User: The target is a DUF159 family protein from Novosphingobium: MSPAYRLSATASQIADFMRADAAGDVWQGGEVVPGGYAPVIVKDREKGRYIVPRQWGVPPPPRGEHLVPFLRNLESPFWIGPLHHTQFRCLVPMTHFRKGNDWFTDAAQPIIACAGIWRDSEIPSFAILTSRLSRALPVILQPDAFDTWLGADIKTARHLVDGSGDAG

The starting design is a 79-residue minibinder: MTLEEKAEILIPILEEKAKKEGVDNLAEHSEPDMGVIVLDSIFDDVADGLSDEEADEILDRYVEQMSDEDKEIYKKYNQ

Co-folded model of the target and the binder:
């Protein structure tokens, strides 16, 4: 079954939640599957947070057709480079995510933000961080952690996404 | 459906998809860490809807049928 999430919010609503510049983004809501473009939040040192569209699903070199929509091993050589360069970290807003046949929401938060990494090889594309303890559960960040994920050193960023669930 | 019956259905599907993506022989992949990433991503799609325990058991069976060299590569990069 293909992975999917929903982002049933406008670019303006996303920007308000993320305290980000909407940057003229035209998103009006929808479902996102690998290969689709969706708004993500990146941080520029001078501009702050802003919305930018990226493809969900990282194309694998050299010639794979399978887009990689999730990552979990932050120590992989494939992910370490983007992780060190904090401009390649992103927040992925969503309102619903799918696991199996079920859709999950957070009743207390109309929009949630998941940790992500993007790459700019052939197509600007992103993957969503998932728990190493549960294959399909996105790592959800609270607003007070956004700047840490988007800007802290790699050790601090890893602790943020793994350390809160140090259960083994 | 029993776990054994699920494995008999799902492992051949995983094998076919891995072959299509060039990750059925990790030792011969030009970037073995990327090969493991792609293989794990394919497995996530194939195992969607299984419990974590069922998915882990099926993955373990698939890994056990690899060559010794491929098992070492998988273990190295699937931390």
């Amino acid at each position: 079954m293909s992975p999917a999430y929903r982002l049933s919010a406008t670019a303006s609503q996303i920007a308000d939640f993320m305290r980000a510049d909407a940057a003229g983004d035209v998103w009006q809501g929808g479902e996102v599957v690998p290969g689709g473009y969706a708004p993500v939040i990146v941080k520029d040192r001078e501009k702050g947070r802003y919305i930018v569209p990226r493809q969900w699903g990282v194309p694998p070199p050299p010639r794979g057709e399978h887009l990689v929509p999730f990552l979990r091993n932050l120590e992989s050589p494939f992910w370490i480079g983007p992780l060190h360069h904090t401009q390649f970290r992103c927040l992925v807003p969503m309102t619903h995510f799918r696991k199996g046949n079920d859709w999950f929401t957070d009743a207390a938060q109309p929009i949630i933000a998941c940790a992500g990494i993007w790459r700019d090889s052939e197509i600007p594309s992103f993957a969503i961080l998932t728990s190493r303890l549960s294959r399909a559960l996105p790592v959800i960040l609270q607003p007070d952690a956004f700047d840490t994920w988007l800007g802290a050193d790699i050790k601090t960023a890893r602790h943020l996404v793994d350390g809160s669930g140090d259960a083994g | 459906m029993t776990l054994e019956e699920k494995a008999e259905i799902l492992i051949p599907i995983l094998e076919e998809k891995a072959k299509k993506e060039g990750v059925d022989n990790l030792a011969e992949h030009s970037e073995p860490d990327m090969g493991v990433i792609v293989l794990d991503s394919i497995f996530d799609d194939v195992a969607d809807g299984l419990s974590d325990e069922e998915a882990d058991e099926i993955l373990d069976r698939y890994v056990e049928q690899m060559s010794d060299e491929d098992k070492e590569i998988y273990k190295k990069y699937n931390q």

Where do they meet?

Advisor: Mostly on target loops, including P60 through V68, P77 and F78 beside the helical W79, and the charged R72 and R135. The binder's second helix supplies much of the contact. All structures and outcomes here are computed predictions, judged at the interface, rather than measurements.

User: Binder E21 hydrogen-bonds to the backbone of target E65 and H66, close to E65's negative charge, while binder N78 grazes target N73. Would E21D with N78Q be a gain or a loss for binding?

Advisor: A predicted gain, so both carry forward in the best design so far. D21 keeps those hydrogen bonds and adds contact with target G64. Binder K20 forms a salt bridge with E65, and Q78's backbone bonds to N73. The shorter acid probably eases repulsion from E65, though neither mutation is isolated.

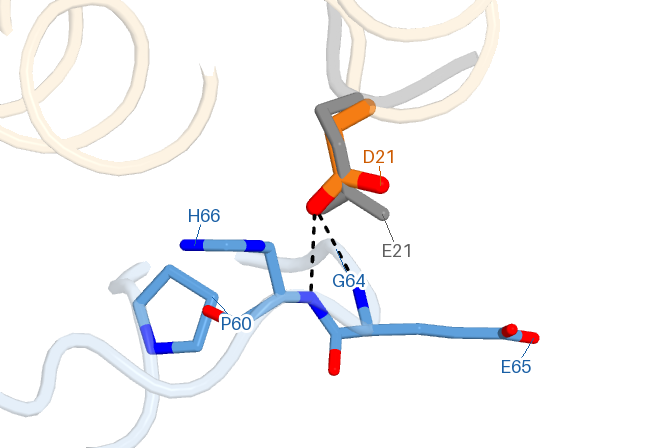
E21D near target G64, E65 and H66, with the old side chain gray, the new one orange and target residues blue. These views use one predicted model apiece and draw its polar contacts as dashes; some don't hold up in repeat predictions, and the text doesn't count them.

User: Binder I37 rests against target V68, F78 and W79, and binder S41 hydrogen-bonds to target H66 and touches V68. Is complex formation favoured or disfavoured by I37A with S41D?

Advisor: Strongly disfavoured in the prediction, with no reliable placement of the binder. Alanine probably underfills the hydrophobic patch, while aspartate brings a charge to its edge.

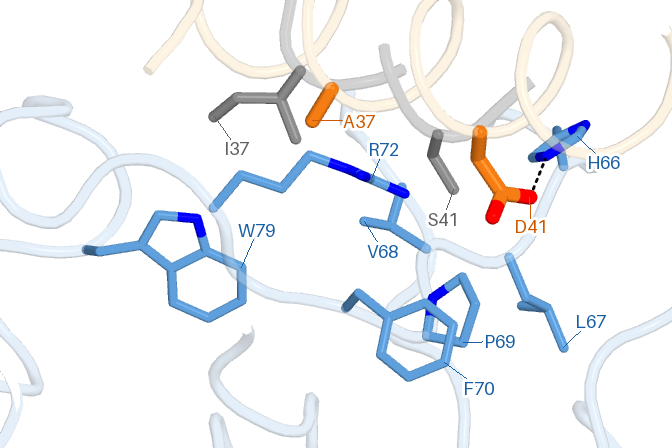
S41D and I37A with target H66, V68 and W79.

User: Binder D21 holds the backbone of target E65 and H66, M34 lies against target P60, P61 and F78, and D44 pairs with target R72. If the best design so far acquires D21S, M34S and D44E, which way would binding move?

Advisor: Far downward, most likely. No convincing complex emerges. Serine at 34 gives up nonpolar bulk, a plausible cause, but the other mutations may contribute.

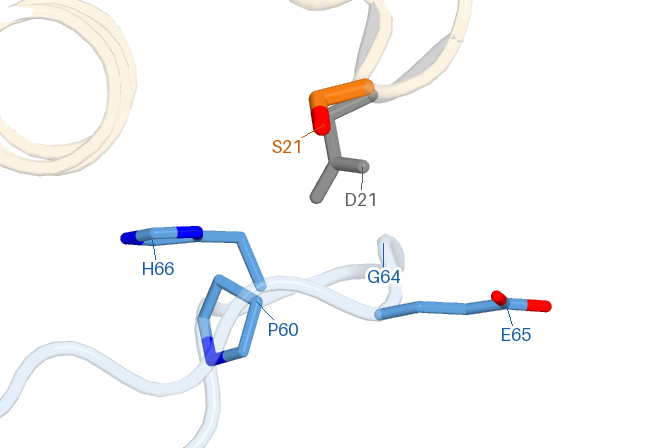
D21S, laid onto the earlier design's pose, near target G64, E65 and H66.

User: Binder I42 touches target H66, D56 pairs with target R135, and Q79 brushes target R72, N73 and R132. I42V, D56E and Q79K: keep or toss?

Advisor: Toss; predicted binding worsens greatly. V42 still touches H66 and K79 grazes N73, but E56 loses R135, and the K20–E65 bridge goes. Binder D40 picks up both R72 and R135, so new salt bridges evidently need not mean a better interface.

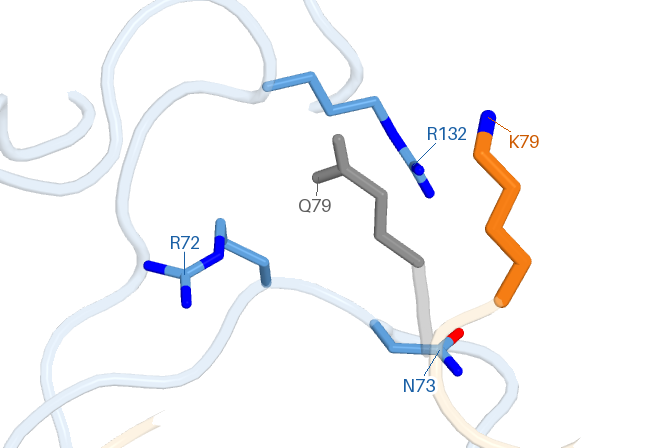
Q79K near target R72, N73 and R132.

User: Binder E31 skims target P61, D48 touches target M1 and bonds to G100's backbone, and D56 pairs with target R135. Real talk, are E31D, D48N and D56M bad news for binding?

Advisor: Yes, predicted binding suffers badly. D31 has no lasting contact, N48 bonds to the backbone of M1 and G100, and M56 only grazes R135. Position 56 again loses its salt bridge, suggesting that both aspartate's charge and its length matter.

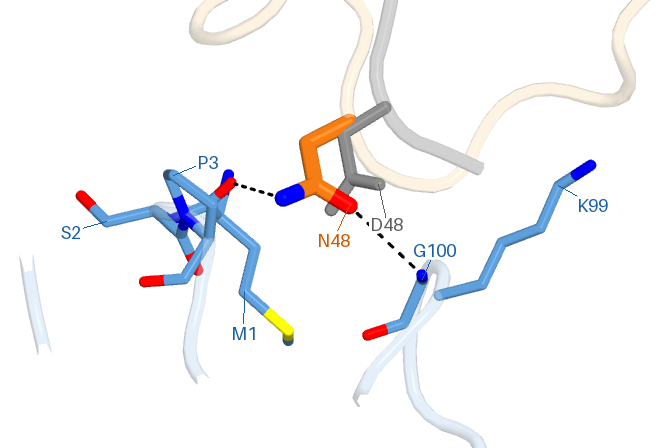
D48N near target M1 and G100.

User: Binder K20 pairs with target E65, and Q79 lightly meets target R72, N73 and R132. Would K20R with Q79E be a gain or a loss?

Advisor: A large predicted loss. R20 retains the bridge and E79 leans on R72, while binder Q78 loses its bond to N73 and D21 loosens against H66. These modest shifts don't explain so large a drop.

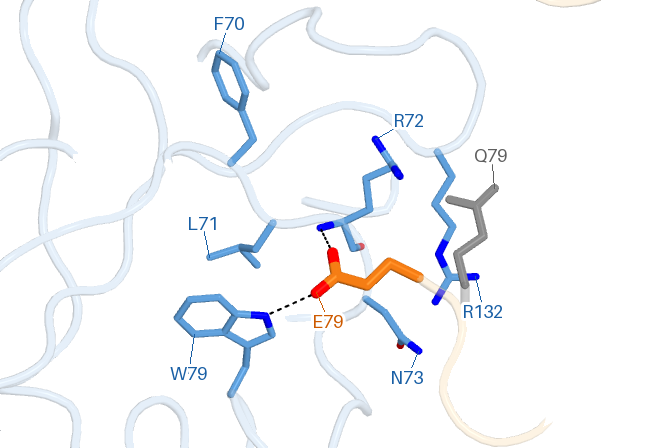
Q79E near target R72, N73 and R132.

User: Binder M34 covers target P60, P61 and F78, V38 touches target P60, and D45 makes a backbone bond with target M1. Do M34A, V38F and D45E favour or disfavour the complex?

Advisor: They are predicted to disfavour it heavily. A34 keeps only F78, F38 spreads over P59, P60, P61, V68 and F78, and E45 turns to H66. Bulk at 38 apparently cannot stand in for bulk at 34, at least alongside D45E.

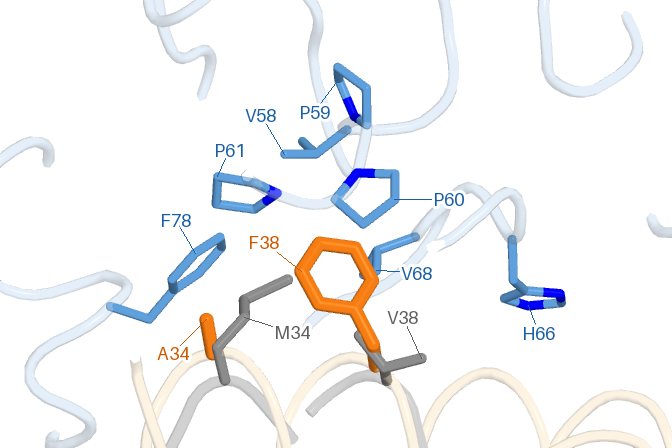
V38F and M34A with target P59, P60, P61, V68 and F78.

User: Binder I37 sits on target V68, F78 and W79, S41 bonds to target H66, and K76 has no lasting target contact. Where would binding go with I37P, S41D and K76E?

Advisor: Sharply downward, most likely, and the binder's position becomes uncertain. Proline probably disrupts the second helix, and aspartate again puts a charge beside V68.

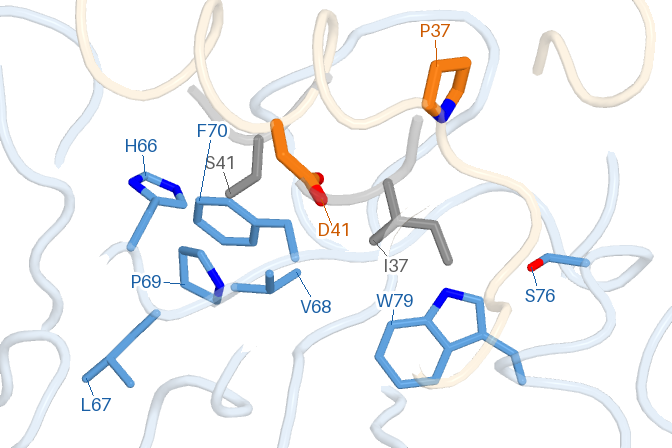
S41D and I37P, laid onto the earlier design's pose, near target H66, V68 and W79.

User: Binder I37 meets that same hydrophobic patch, and D40 just reaches target R72. Keep or toss I37Q with D40V?

Advisor: Toss; predicted binding is far worse, with no trustworthy arrangement of the chains. A polar amide probably suits the patch poorly, and valine removes an acid near R72.

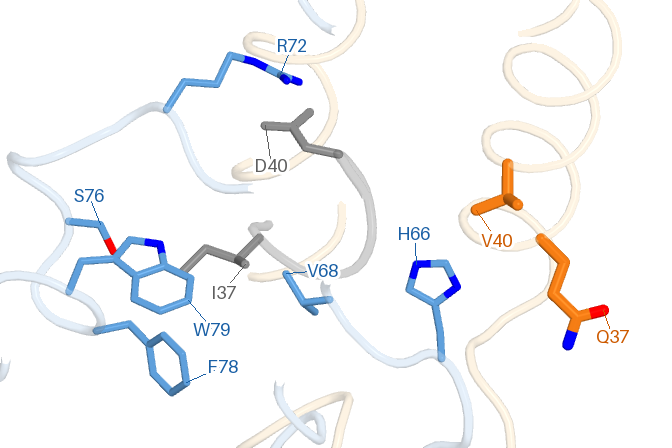
I37Q and D40V, laid onto the earlier design's pose, near target V68, R72, F78 and W79.

User: Binder M34 and I37 together cover target P60, P61, V68, F78 and W79, and D45's backbone bonds to target M1. Are M34Q, I37A and D45E bad news?

Advisor: Yes, predicted binding falls steeply. Q34 loses P60, and A37 only brushes V68. E45 keeps the M1 bond and adds one to target S2, which apparently cannot offset the thinner hydrophobic contact.

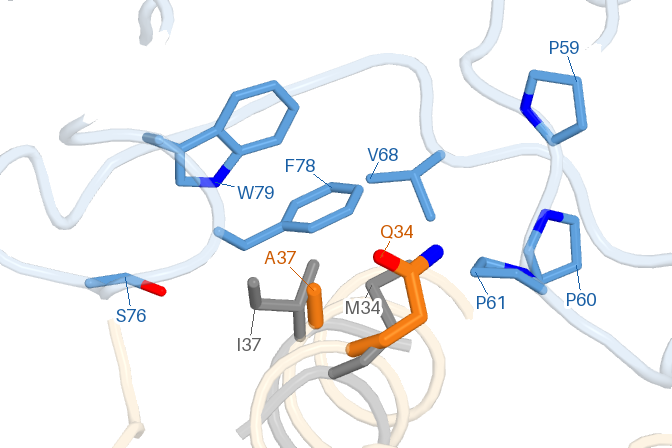
M34Q and I37A with target P60, P61, V68, F78 and W79.

User: Binder S41 bonds to target H66, and D45 to target M1 through its backbone. Is S41A with D45P a gain or a loss?

Advisor: A large predicted loss, leaving no credible docking. Alanine lacks serine's hydroxyl, while proline has no backbone NH and strains helices. Either could be responsible.

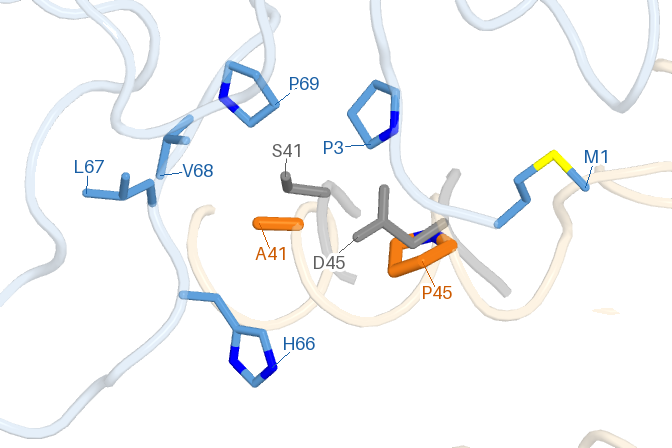
S41A and D45P near target M1, H66 and V68.

User: Binder D21 bonds to the backbone of target E65 and H66, and Q79 skims target R72, N73 and R132. Is the complex favoured or disfavoured by D21N with Q79W?

Advisor: Strongly disfavoured, by prediction, and the binder finds no definite position. Asparagine may accept backbone hydrogen bonds less well than aspartate, or the bulky tryptophan may fit poorly.

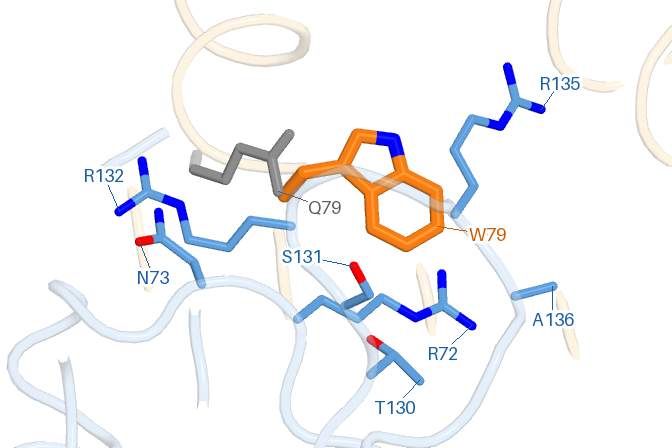
Q79W near target R72, N73 and R132.

User: With binder D21 on that same loop and I37 on target V68, F78 and W79, which way would D21L with I37Q move binding?

Advisor: A long way down, most likely. L21 touches H66 but loses the backbone bonds, and the K20–E65 bridge disappears. Q37 hydrogen-bonds to target S76 and W79 and touches F78, but leaves V68. These polar contacts seem a poor exchange for the loop anchor and nonpolar fit.

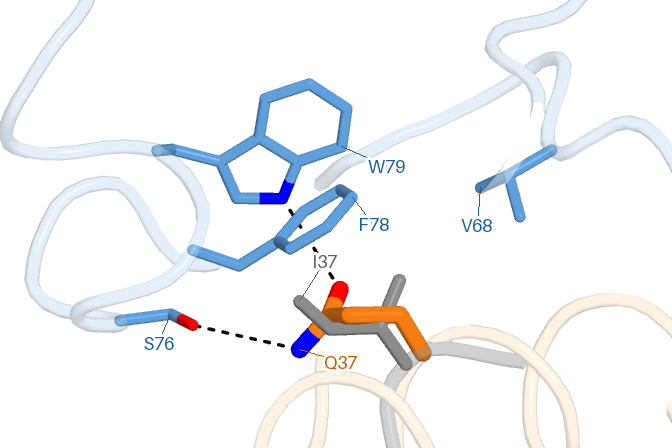
I37Q with target V68, S76, F78 and W79.

User: Binder H29 grazes target P61 and P62, and E31 grazes P61. H29Q with E31F: keep or toss?

Advisor: Toss; predicted binding worsens. Neither new residue holds on to the target, binder V38 leaves P60, and K20 loses E65. This binder loop may help position the neighbouring helices.

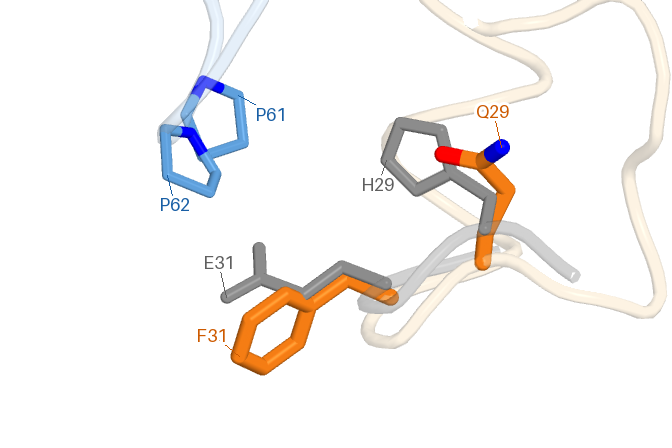
H29Q and E31F near target P61 and P62.

User: Binder D40 lightly meets target R72, while D52 pairs with target K99 and hydrogen-bonds to S134. Is D40N with D52N bad news?

Advisor: Yes, predicted binding suffers greatly. N40 still grazes R72, but N52 loses both bonds and only skims L133, S134 and R135. The shapes hardly change, so lost negative charge near this basic surface is the likely cause.

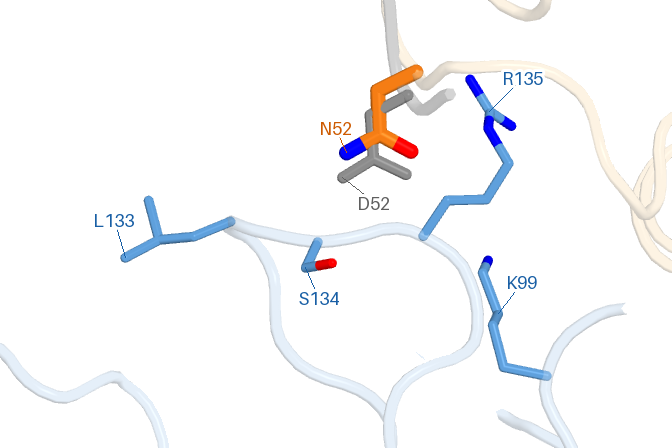
D52N near target K99, L133, S134 and R135.

User: Binder E31 brushes target P61, I42 touches target H66, and D45 bonds to target M1. Gain or loss for E31L, I42T and D45Q?

Advisor: A large predicted loss, without a dependable bound structure. Threonine offers H66 less nonpolar surface, but the cause can't be pinned on any single mutation.

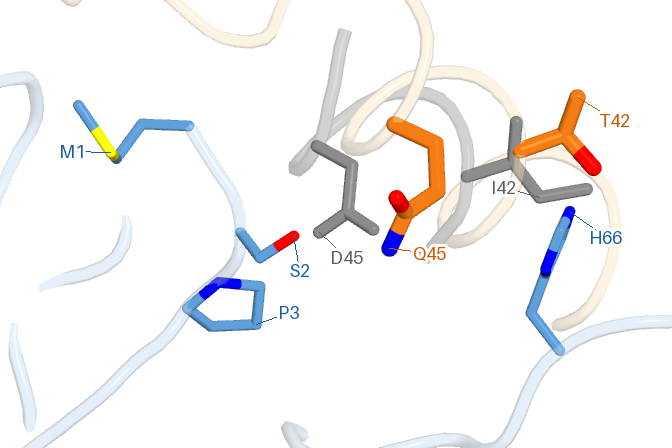
D45Q and I42T near target M1 and H66.

User: Binder H29 skims target P61 and P62, M34 covers target P60, P61 and F78, and D48 meets target M1 and G100. Do H29Y, M34Q and D48E favour or disfavour the complex?

Advisor: They disfavour it in the prediction. Y29 bonds to the backbone of P62 and touches R63, and E48 bonds to the backbone of M1 and S2. However, Q34 loses P60, and binder D21 loses its bonds to E65 and H66, which probably outweighs the additions.

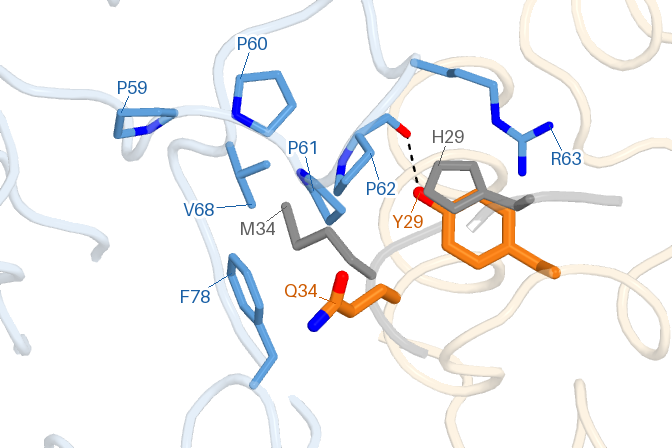
M34Q and H29Y with target P60, P61, P62, R63 and F78.

User: Binder D33 grazes target P77 and F78, M34 lies on target P60, P61 and F78, and I37 on target V68, F78 and W79. Where would D33T, M34F and I37V move binding?

Advisor: Upward, most likely, so all three carry forward. T33 settles against P77 and F78, F34 keeps methionine's partners, and V37 retains V68 and F78 but not W79. Binder S41 and I42 gain backbone bonds to H66, and H29 closes on P61, though D45's bond to M1 goes. An aromatic ring plausibly suits the prolines and F78, but the credit is shared.

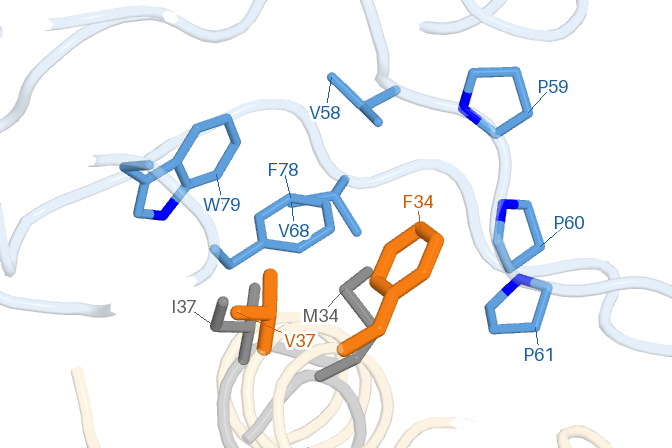
M34F and I37V with target P60, P61, V68, F78 and W79.

User: Which design is best overall?

Advisor: That last one, carrying E21D, D33T, M34F, I37V and N78Q. Its interface is confidently modelled, and its predicted binding is far better than the start's: MTLEEKAEILIPILEEKAKKDGVDNLAEHSEPTFGVVVLDSIFDDVADGLSDEEADEILDRYVEQMSDEDKEIYKKYQQ

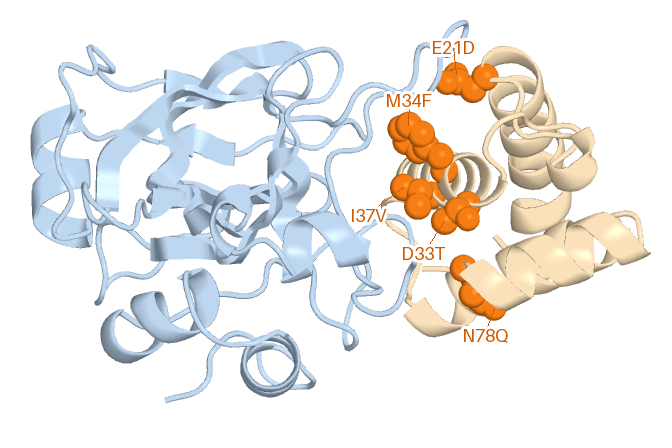
The final complex, with the target pale blue, the binder pale orange and side chains that differ from the start as orange spheres.

User: What does this target want from a binder?

Advisor: The predictions favour hydrophobic cover over target P60, P61, V68 and F78: a large nonpolar residue such as phenylalanine at binder 34, branched ones at 37 and 38, and threonine alongside at 33. For target E65 and H66, they favour binder K20, a short acid at 21, serine at 41 and isoleucine at 42. Aspartates at binder 44 and 56 complement target R72 and R135.

They disfavour alanine or polar residues at 34 and 37, proline in the second helix, replacing D21 or S41, and neutralising the acids facing the target's basic surface. Because the mutations come in groups, these preferences are inferences, but extra peripheral hydrogen bonds never rescue a design here that gives up its hydrophobic cover.